# A nanobody against a Synechococcus Hfq-related protein

The target was an Hfq-related domain-containing protein from an unclassified Synechococcus, possibly represented here by a single domain.

Target sequence: MGLLTYRFSLADRAVVTDFNTGIPSVRRLQKVIKDRETLEVKLNTGDVFVGQLRWQDPDCLCLADAEGRESLLWRSAIAFIKVRPQS

Starting nanobody: EVQLVESGGGLVQPGRSLTLSCAASGFAVRDYAMGWYRQAPGKQRELVALISSGYSYYADSVKGRFTISRDNAKNSIYLQMNSLRPEDTALYYCAKSNTRIMNRYPEAYPYWGQGTQVTVSS

Co-folded model of the target and the binder:
């Protein structure tokens, strides 16, 4: 019982990437979510998404447009983020 | 059938204003990303402004001077151009995407109007 639990816990932690919420970029995006700021996100494809950030995880941002449509944007596809001034 | 008809171009002095219109038919403008592009002689077609889902996006060169808008009842989009400069001289095109996603590159847009000429000169 204990050996299986121990091996599973250590091996899984070694493979899984931790989400470091102390990184300045992550903290800024946490503030964006809290303050309901509008983001302008440019993808490497030339696509531009404008909306509010609903949540984030280690690999993704969830952005909602003005009609509430959600898009999951992979961090690796993002070229540039701008936080728009609040009106 | 999808059609886009631009109007409102003309010859104006620097510092003056113009409003361009794009009348759309065959689809509802509220459902798609649309925008304005421009092409000066010898240059590539370049982004001016985009609109979709309640948001607008502008090229840096026109930000603060140009405003894109949409009138769903008239099924049209507009470009209000203020503080015009000689470098704004170009043929202005209306474009429609097949999606709600705005894209900065003209290659992403399958539908275009014929263009309306804007000339800014003393």
């Amino acid at each position: 019982m204990g050996l299986l639990t121990y091996r599973f816990s250590l091996a899984d932690r070694a493979v899984v990437t931790d989400f470091n919420t102390g990184i300045p970029s992550v903290r800024r995006l946490q503030k964006v979510i809290k303050d309901r700021e509008t983001l302008e996100v440019k993808l490497n494809t030339g696509d531009v998404f404008v909306g509010q950030l609903r949540w984030q995880d280690p690999d993704c941002l969830c952005l909602a447009d003005a009609e509430g449509r959600e898009s999951l944007l992979w961090r690796s596809a993002i070229a540039f983020i701008k936080v728009r001034p609040q009106s | 059938e999808v059609q886009l008809v631009e109007s409102g171009g003309g010859l104006v002095q620097p510092g003056r204003s113009l409003t361009l219109s794009c009348a759309a038919s065959g689809f509802a403008v509220r459902d798609y990303a649309m925008g304005w592009y421009r092409q000066a002689p010898g240059k590539q077609r370049e982004l001016v402004a985009l609109i979709s889902s309640g948001y607008s996006y502008y090229a840096d060169s026109v930000k603060g001077r140009f405003t894109i808008s949409r009138d769903n009842a008239k099924n049209s989009i507009y470009l209000q151009m203020n503080s015009l400069r000689p470098e704004d001289t170009a043929l202005y095109y209306c474009a429609k995407s097949n999606t709600r996603i705005m894209n900065r590159y003209p290659e992403a847009y399958p539908y275009w109007g014929q263009g309306t000429q804007v000339t800014v000169s003393s």

The site lay mostly on strands, where the target's hydrophobic Val48, Phe49 and Val50 were flanked by charged residues, including Lys42, Asp47, Glu67 and Arg69. Numbering is sequential along each chain rather than by an antibody scheme. All structures and outcomes here were predictions, with no measurements behind them.

Each variant carried substitutions in the binder and was compared with the template, the best design up to that point.

## Side-chain packing in CDR2 and CDR3

Tyr105Thr ranked far worse than the starting design. This CDR3 tyrosine had rested against the target's Thr45 and Gly46, and the variant could not be placed reliably. A short, branched threonine may have suited the starting loop poorly.

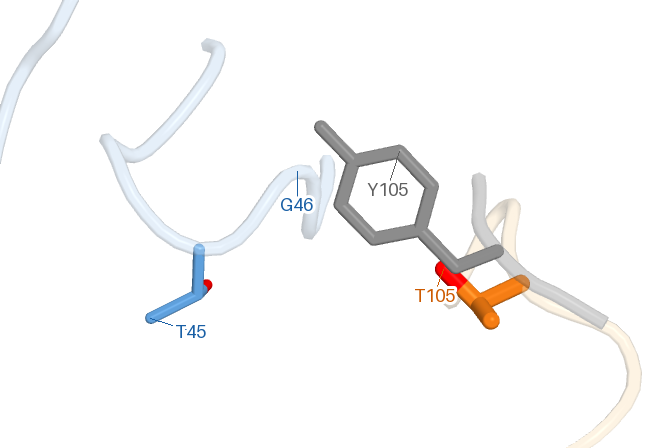
Tyr105Thr beside target Thr45 and Gly46, with the old side chain gray, the new one orange and target residues blue. Dashes in these pictures mark polar contacts in a single prediction; a bond that most other predictions lack is treated as absent in the text.

Tyr55Val, in CDR2, came out far behind in the prediction. The tyrosine had spanned target Thr38, Val50, Gly51, Asp65 and Ala66. No dependable pose emerged with valine, which was probably too small to cover that surface.

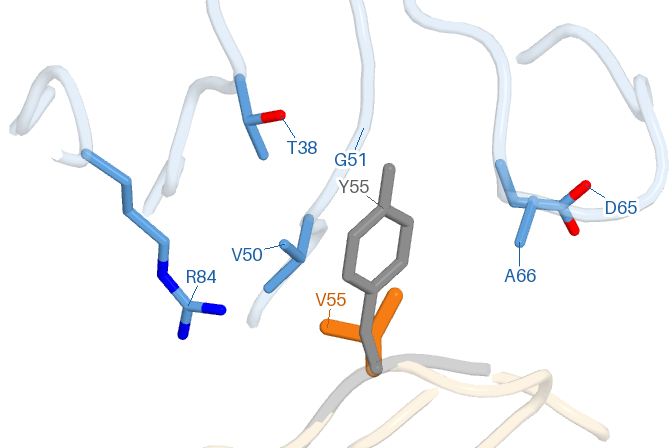
Tyr55Val laid onto the template's pose, near target Thr38, Val50 and Ala66.

Combining Ser53Lys, Tyr55Phe, Tyr57Asp and Tyr105Gln was predicted to be very harmful. Binder Ser53 had touched target Asp65, while Tyr57 had lain against target Glu40, Lys42 and Val48, hydrogen-bonding to the lysine. With three interface tyrosines replaced and the pose uncertain, no single substitution could be blamed.

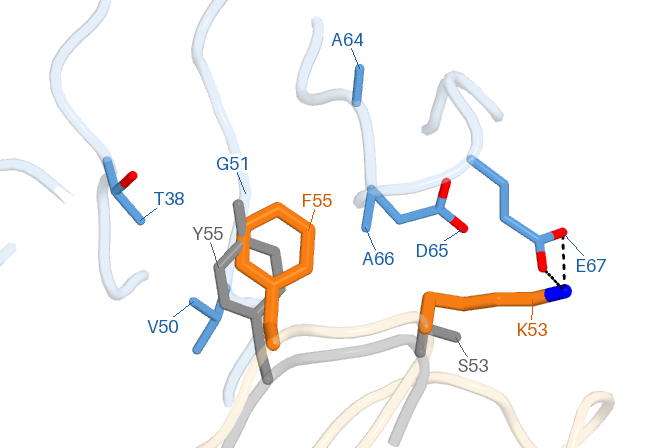
Tyr55Phe and Ser53Lys near target Val50, Asp65, Ala66 and Glu67.

With Ile101Leu, the nanobody was predicted to bind much more weakly. Isoleucine had packed against target Asp47 and Phe49, and its isomer gave no convincing complex. Because both are hydrophobic, the position of the branch may have mattered.

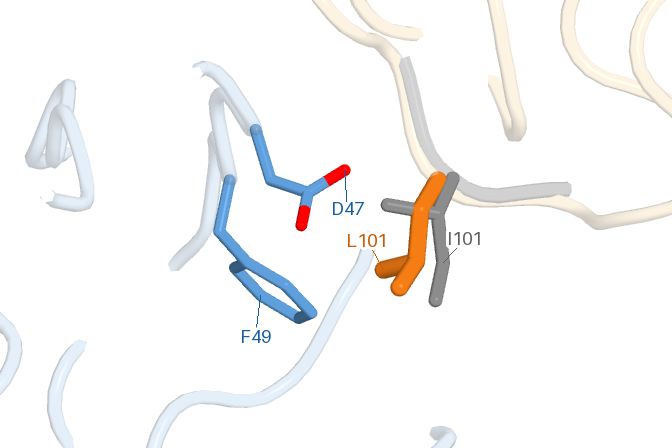
Ile101Leu beside target Asp47 and Phe49.

Tyr55Phe with Arg100Phe ranked worse. The pair removed the tyrosine's hydroxyl and an arginine that had formed a salt bridge with target Glu67 while lying against the like-charged target Arg69. The resulting pose was too uncertain to show which loss counted.

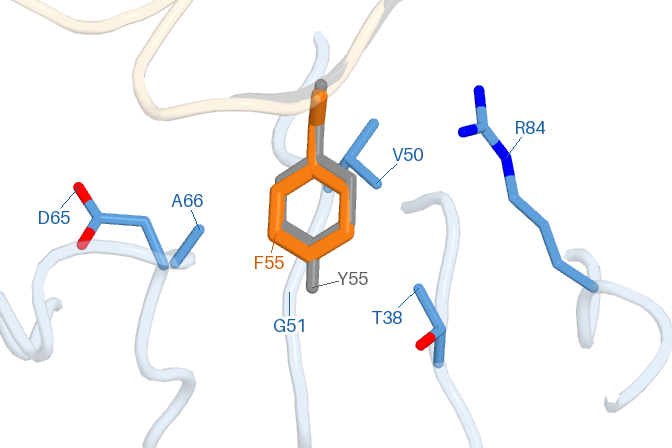
Tyr55Phe near target Thr38, Val50 and Asp65.

Arg100Gln alone came out behind. Glutamine hydrogen-bonded to target Arg69, as did binder Ser53, but the salt bridge to target Glu67 was gone. The new bonds apparently did not make up for leaving that acid without its partner.

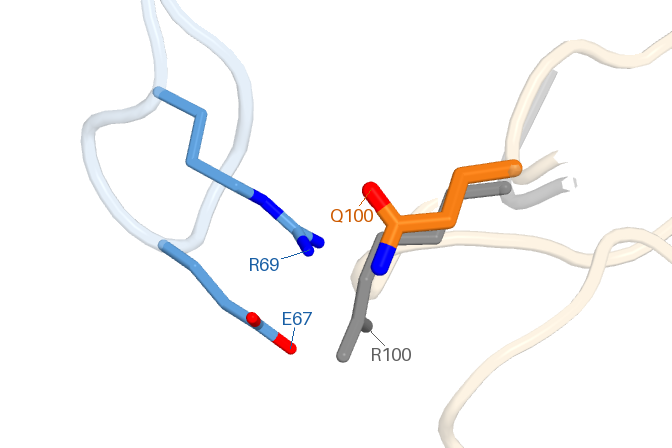
Arg100Gln with target Glu67 and Arg69.

Pairing Tyr55Asp with Tyr105Leu was predicted to be harmful. It took one ring from the patch around target Val50 and another from target Thr45 and Gly46, leaving the binder's placement unresolved.

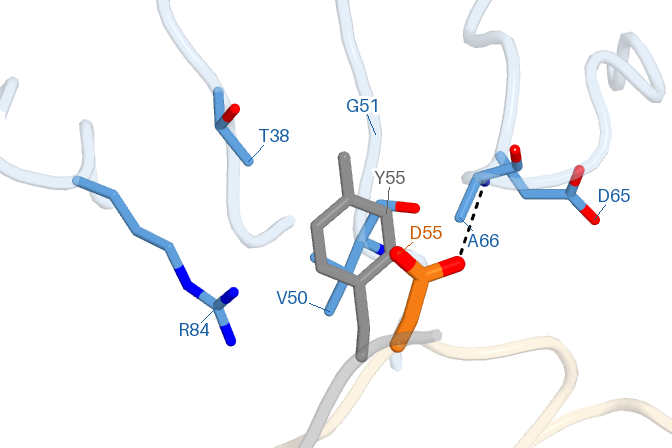
Tyr55Asp near target Val50, Gly51 and Asp65.

On its own, Tyr55Asp ranked far worse than the template, still the starting design. There was no reliable pose, plausibly because aspartate gave up broad packing and brought a negative charge near target Asp65. The contacts did not explain why the loss had been milder alongside Tyr105Leu.

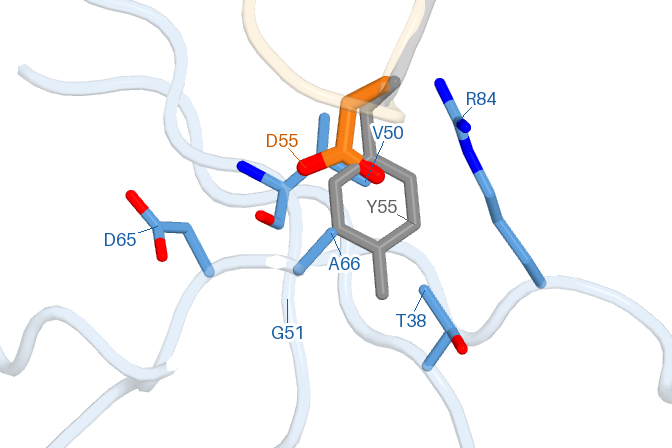
Tyr55Asp laid onto the template's pose, near target Thr38, Val50 and Asp65.

## Around target Lys42, Val48 and Arg84

Arg104Glu came out ahead in the prediction and became the template. Arginine had packed against target Lys42 and Val48, putting two positive side chains together. Glutamate formed a salt bridge with that lysine and kept the backbone hydrogen bond to target Gly46. The charge match probably outweighed the lost contacts, which included binder Tyr57's packing against the same lysine.

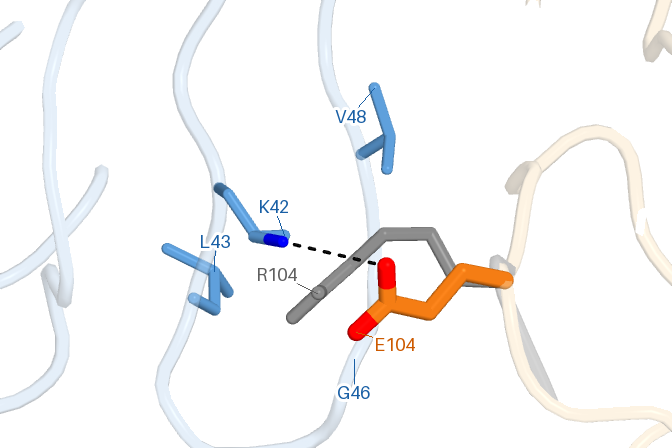
Arg104Glu with target Lys42, Gly46 and Val48.

Ser56Gly was predicted to be harmless, ranking about level, and was not adopted. This position hydrogen-bonded to target Arg84 through its backbone, which glycine could still do. An added contact between binder Tyr57 and target Val50 brought no evident benefit.

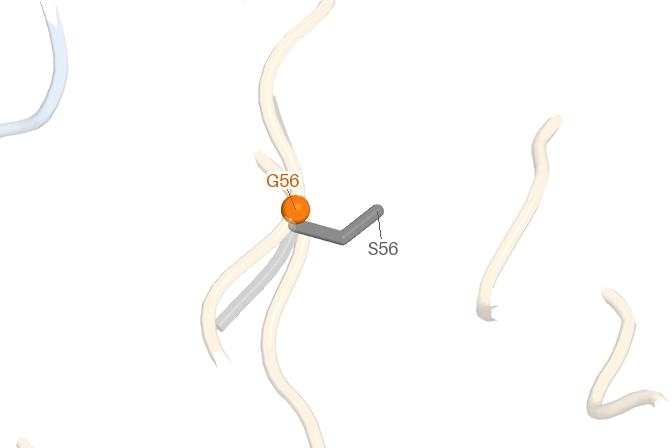
Ser56Gly, with no target residue near enough to draw.

A variant carrying Tyr57Phe, Met102Tyr, Asn103Gln and Tyr105Asn fell far behind in the prediction. Binder Met102 had paired backbone to backbone with target Val48, and Asn103 had hydrogen-bonded to the target's Asp47 and Thr45 backbone. Larger side chains may have disturbed this close fit, but two contacting tyrosines also changed, and no trustworthy pose remained.

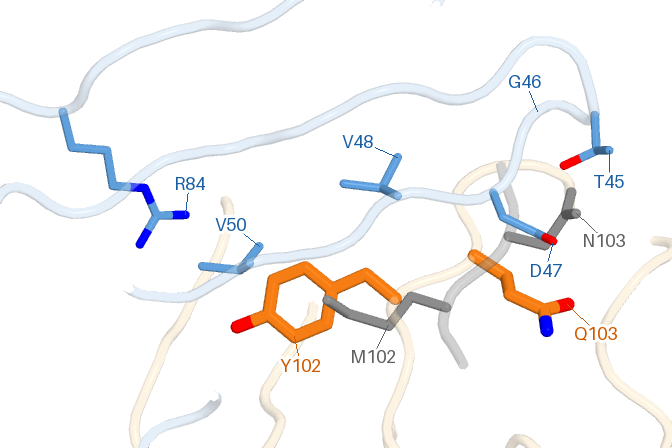
Met102Tyr and Asn103Gln near target Thr45, Asp47, Val48 and Val50.

## Target Asp47 and the stretch from Asp65 to Arg69

Met34Thr, Ser53Gly, Ser56Gly and Ala108Arg together ranked better, and all four were carried forward. Binder Gly53 traded serine's contacts with target Asp65 for a backbone-to-backbone hydrogen bond with target Ala66. Where alanine had made no lasting contact, Arg108 formed a salt bridge with target Asp47 and a hydrogen bond to the target's Thr45 backbone.

The binder's framework Arg70 also gained a salt bridge with target Glu67. Gly56 kept its bond to target Arg84, and position 34 had no steady contact before or after. Gly53 and Arg108 were plausible contributors, but neither was tested alone.

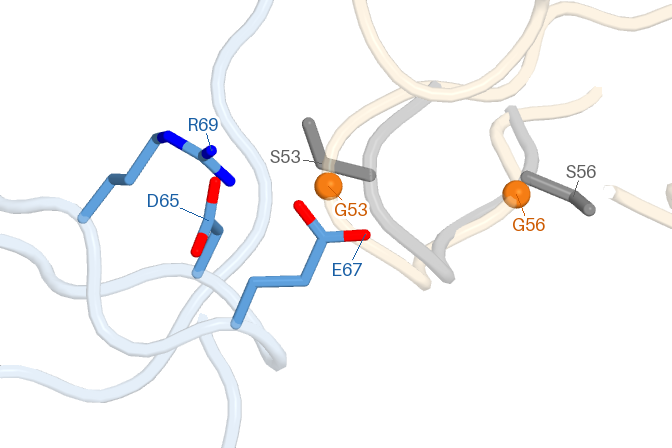
Ser53Gly and Ser56Gly with target Asp65, Glu67 and Arg69.

Arg100Phe with Tyr105Asp was predicted to bind more tightly and became the template. Phenylalanine lay against target Arg69 without charge repulsion. It gave up the salt bridge to target Glu67, perhaps affordable now that binder Arg70 supplied one.

Asp105 lost tyrosine's contact with target Gly46, so that ring was dispensable in this setting. Binder Arg30 gained a backbone hydrogen bond to target Arg69, and binder Asn103 exchanged some packing for a hydrogen bond to the target's Gly46 backbone. The credit belonged to the substitutions as a pair.

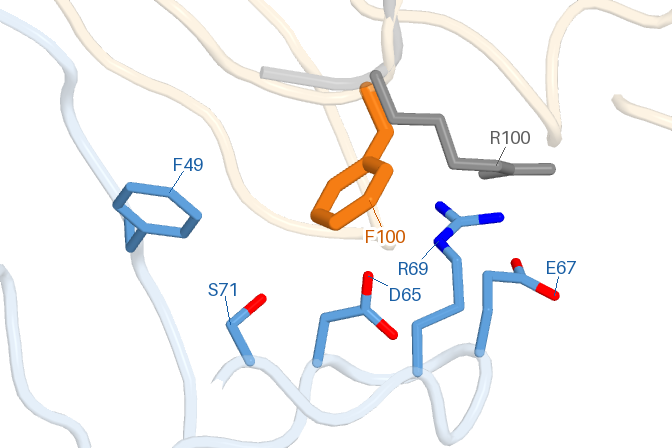
Arg100Phe near target Phe49, Glu67 and Arg69.

Gly53Leu ranked far worse. Leucine kept the backbone bond to target Ala66 and added packing against target Asp65, but binder Arg30 lost its bond to target Arg69. Bulk here may have displaced the neighbouring loops, although the contacts only partly explained so large a drop.

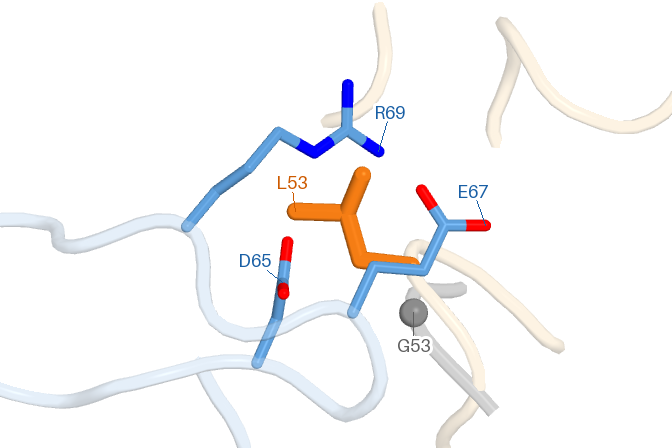
Gly53Leu beside target Asp65, Glu67 and Arg69.

## The strand face at target Val48 and Phe49

The prediction put Gly54Asp, Tyr57Phe, Phe100Tyr and Arg108Asp, made together, far behind. Binder Arg108 had paired with target Asp47, which an aspartate would be expected to repel, and Tyr57 had covered target Glu40 and Val48. Without a credible pose, the individual effects stayed unclear.

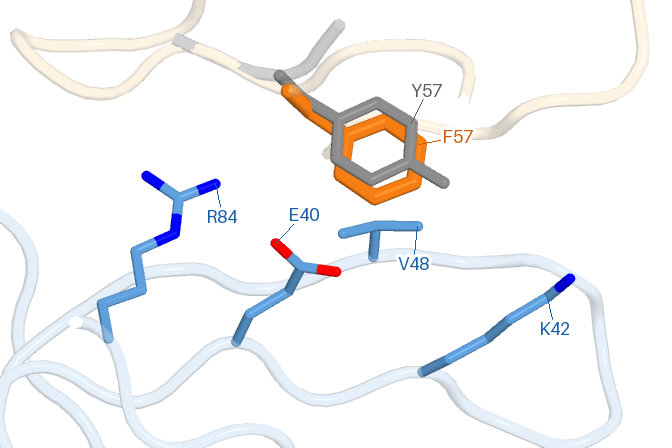
Tyr57Phe near target Glu40, Lys42 and Val48.

Ser52Leu, Gly54Arg, Tyr57Phe and Phe100Val were jointly predicted to be very harmful. Binder Ser52 and Gly54 had only grazed target Arg69 and Ala66, respectively. Crowding at these small residues, or losing the ring against target Arg69, might explain why no settled pose emerged. Tyr57Phe was never isolated.

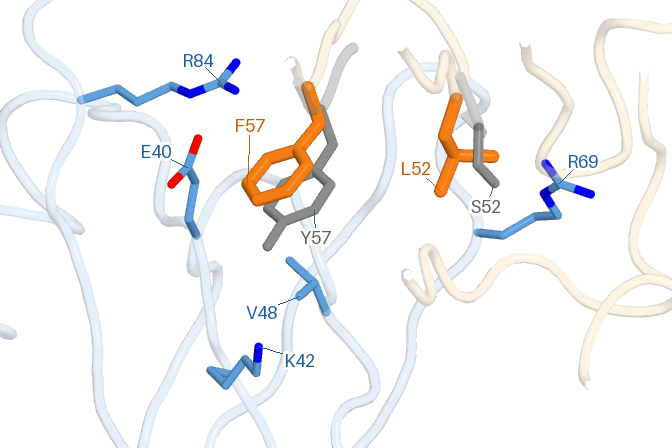
Tyr57Phe and Ser52Leu with target Glu40, Val48 and Arg69.

Ile101Trp with Arg108Lys ranked worse. Tryptophan kept the contacts with target Asp47 and Phe49 and reached target Leu73, but lysine did not retain the salt bridge to that aspartate. Binder Asn72 and Phe100 gained contacts with target Glu67 and Asp65, respectively, while binder Arg30 came near the like-charged target Arg69. Poorer charge pairing may have outweighed the added packing.

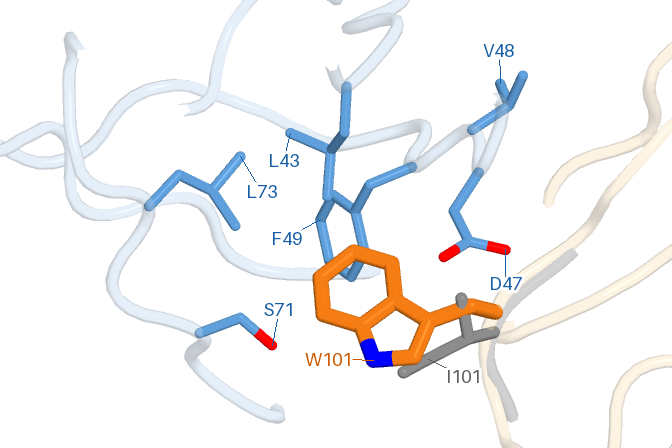
Ile101Trp near target Asp47, Phe49 and Leu73.

## The whole interface

The best design carried Met34Thr, Ser53Gly, Ser56Gly, Arg100Phe, Arg104Glu, Tyr105Asp and Ala108Arg. It ranked far better than the start, and its interface was predicted with confidence.

Final nanobody: EVQLVESGGGLVQPGRSLTLSCAASGFAVRDYATGWYRQAPGKQRELVALISGGYGYYADSVKGRFTISRDNAKNSIYLQMNSLRPEDTALYYCAKSNTFIMNEDPERYPYWGQGTQVTVSS

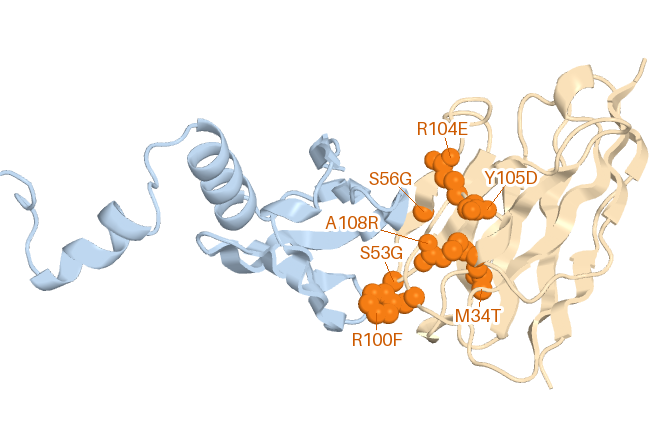
The final complex, with the target pale blue, the binder pale orange and side chains differing from the start as orange spheres.

The predictions favored a binder that kept Tyr55 over the target's Val50 patch and Ile101 against target Phe49. The best design also retained Tyr57's packing, Met102's backbone pairing and Asn103's hydrogen bonds, though these positions were changed only in combinations.

Around that core, the predictions favored complementary charges: most clearly Glu104 opposite target Lys42, and probably Arg108 opposite target Asp47. Phenylalanine at binder position 100 appeared to suit target Arg69 once another arginine engaged target Glu67, and position 53 fared best when small. The changes to avoid were shrinking Tyr55, reshaping Ile101, adding bulk at position 53 and, less certainly, replacing Arg108.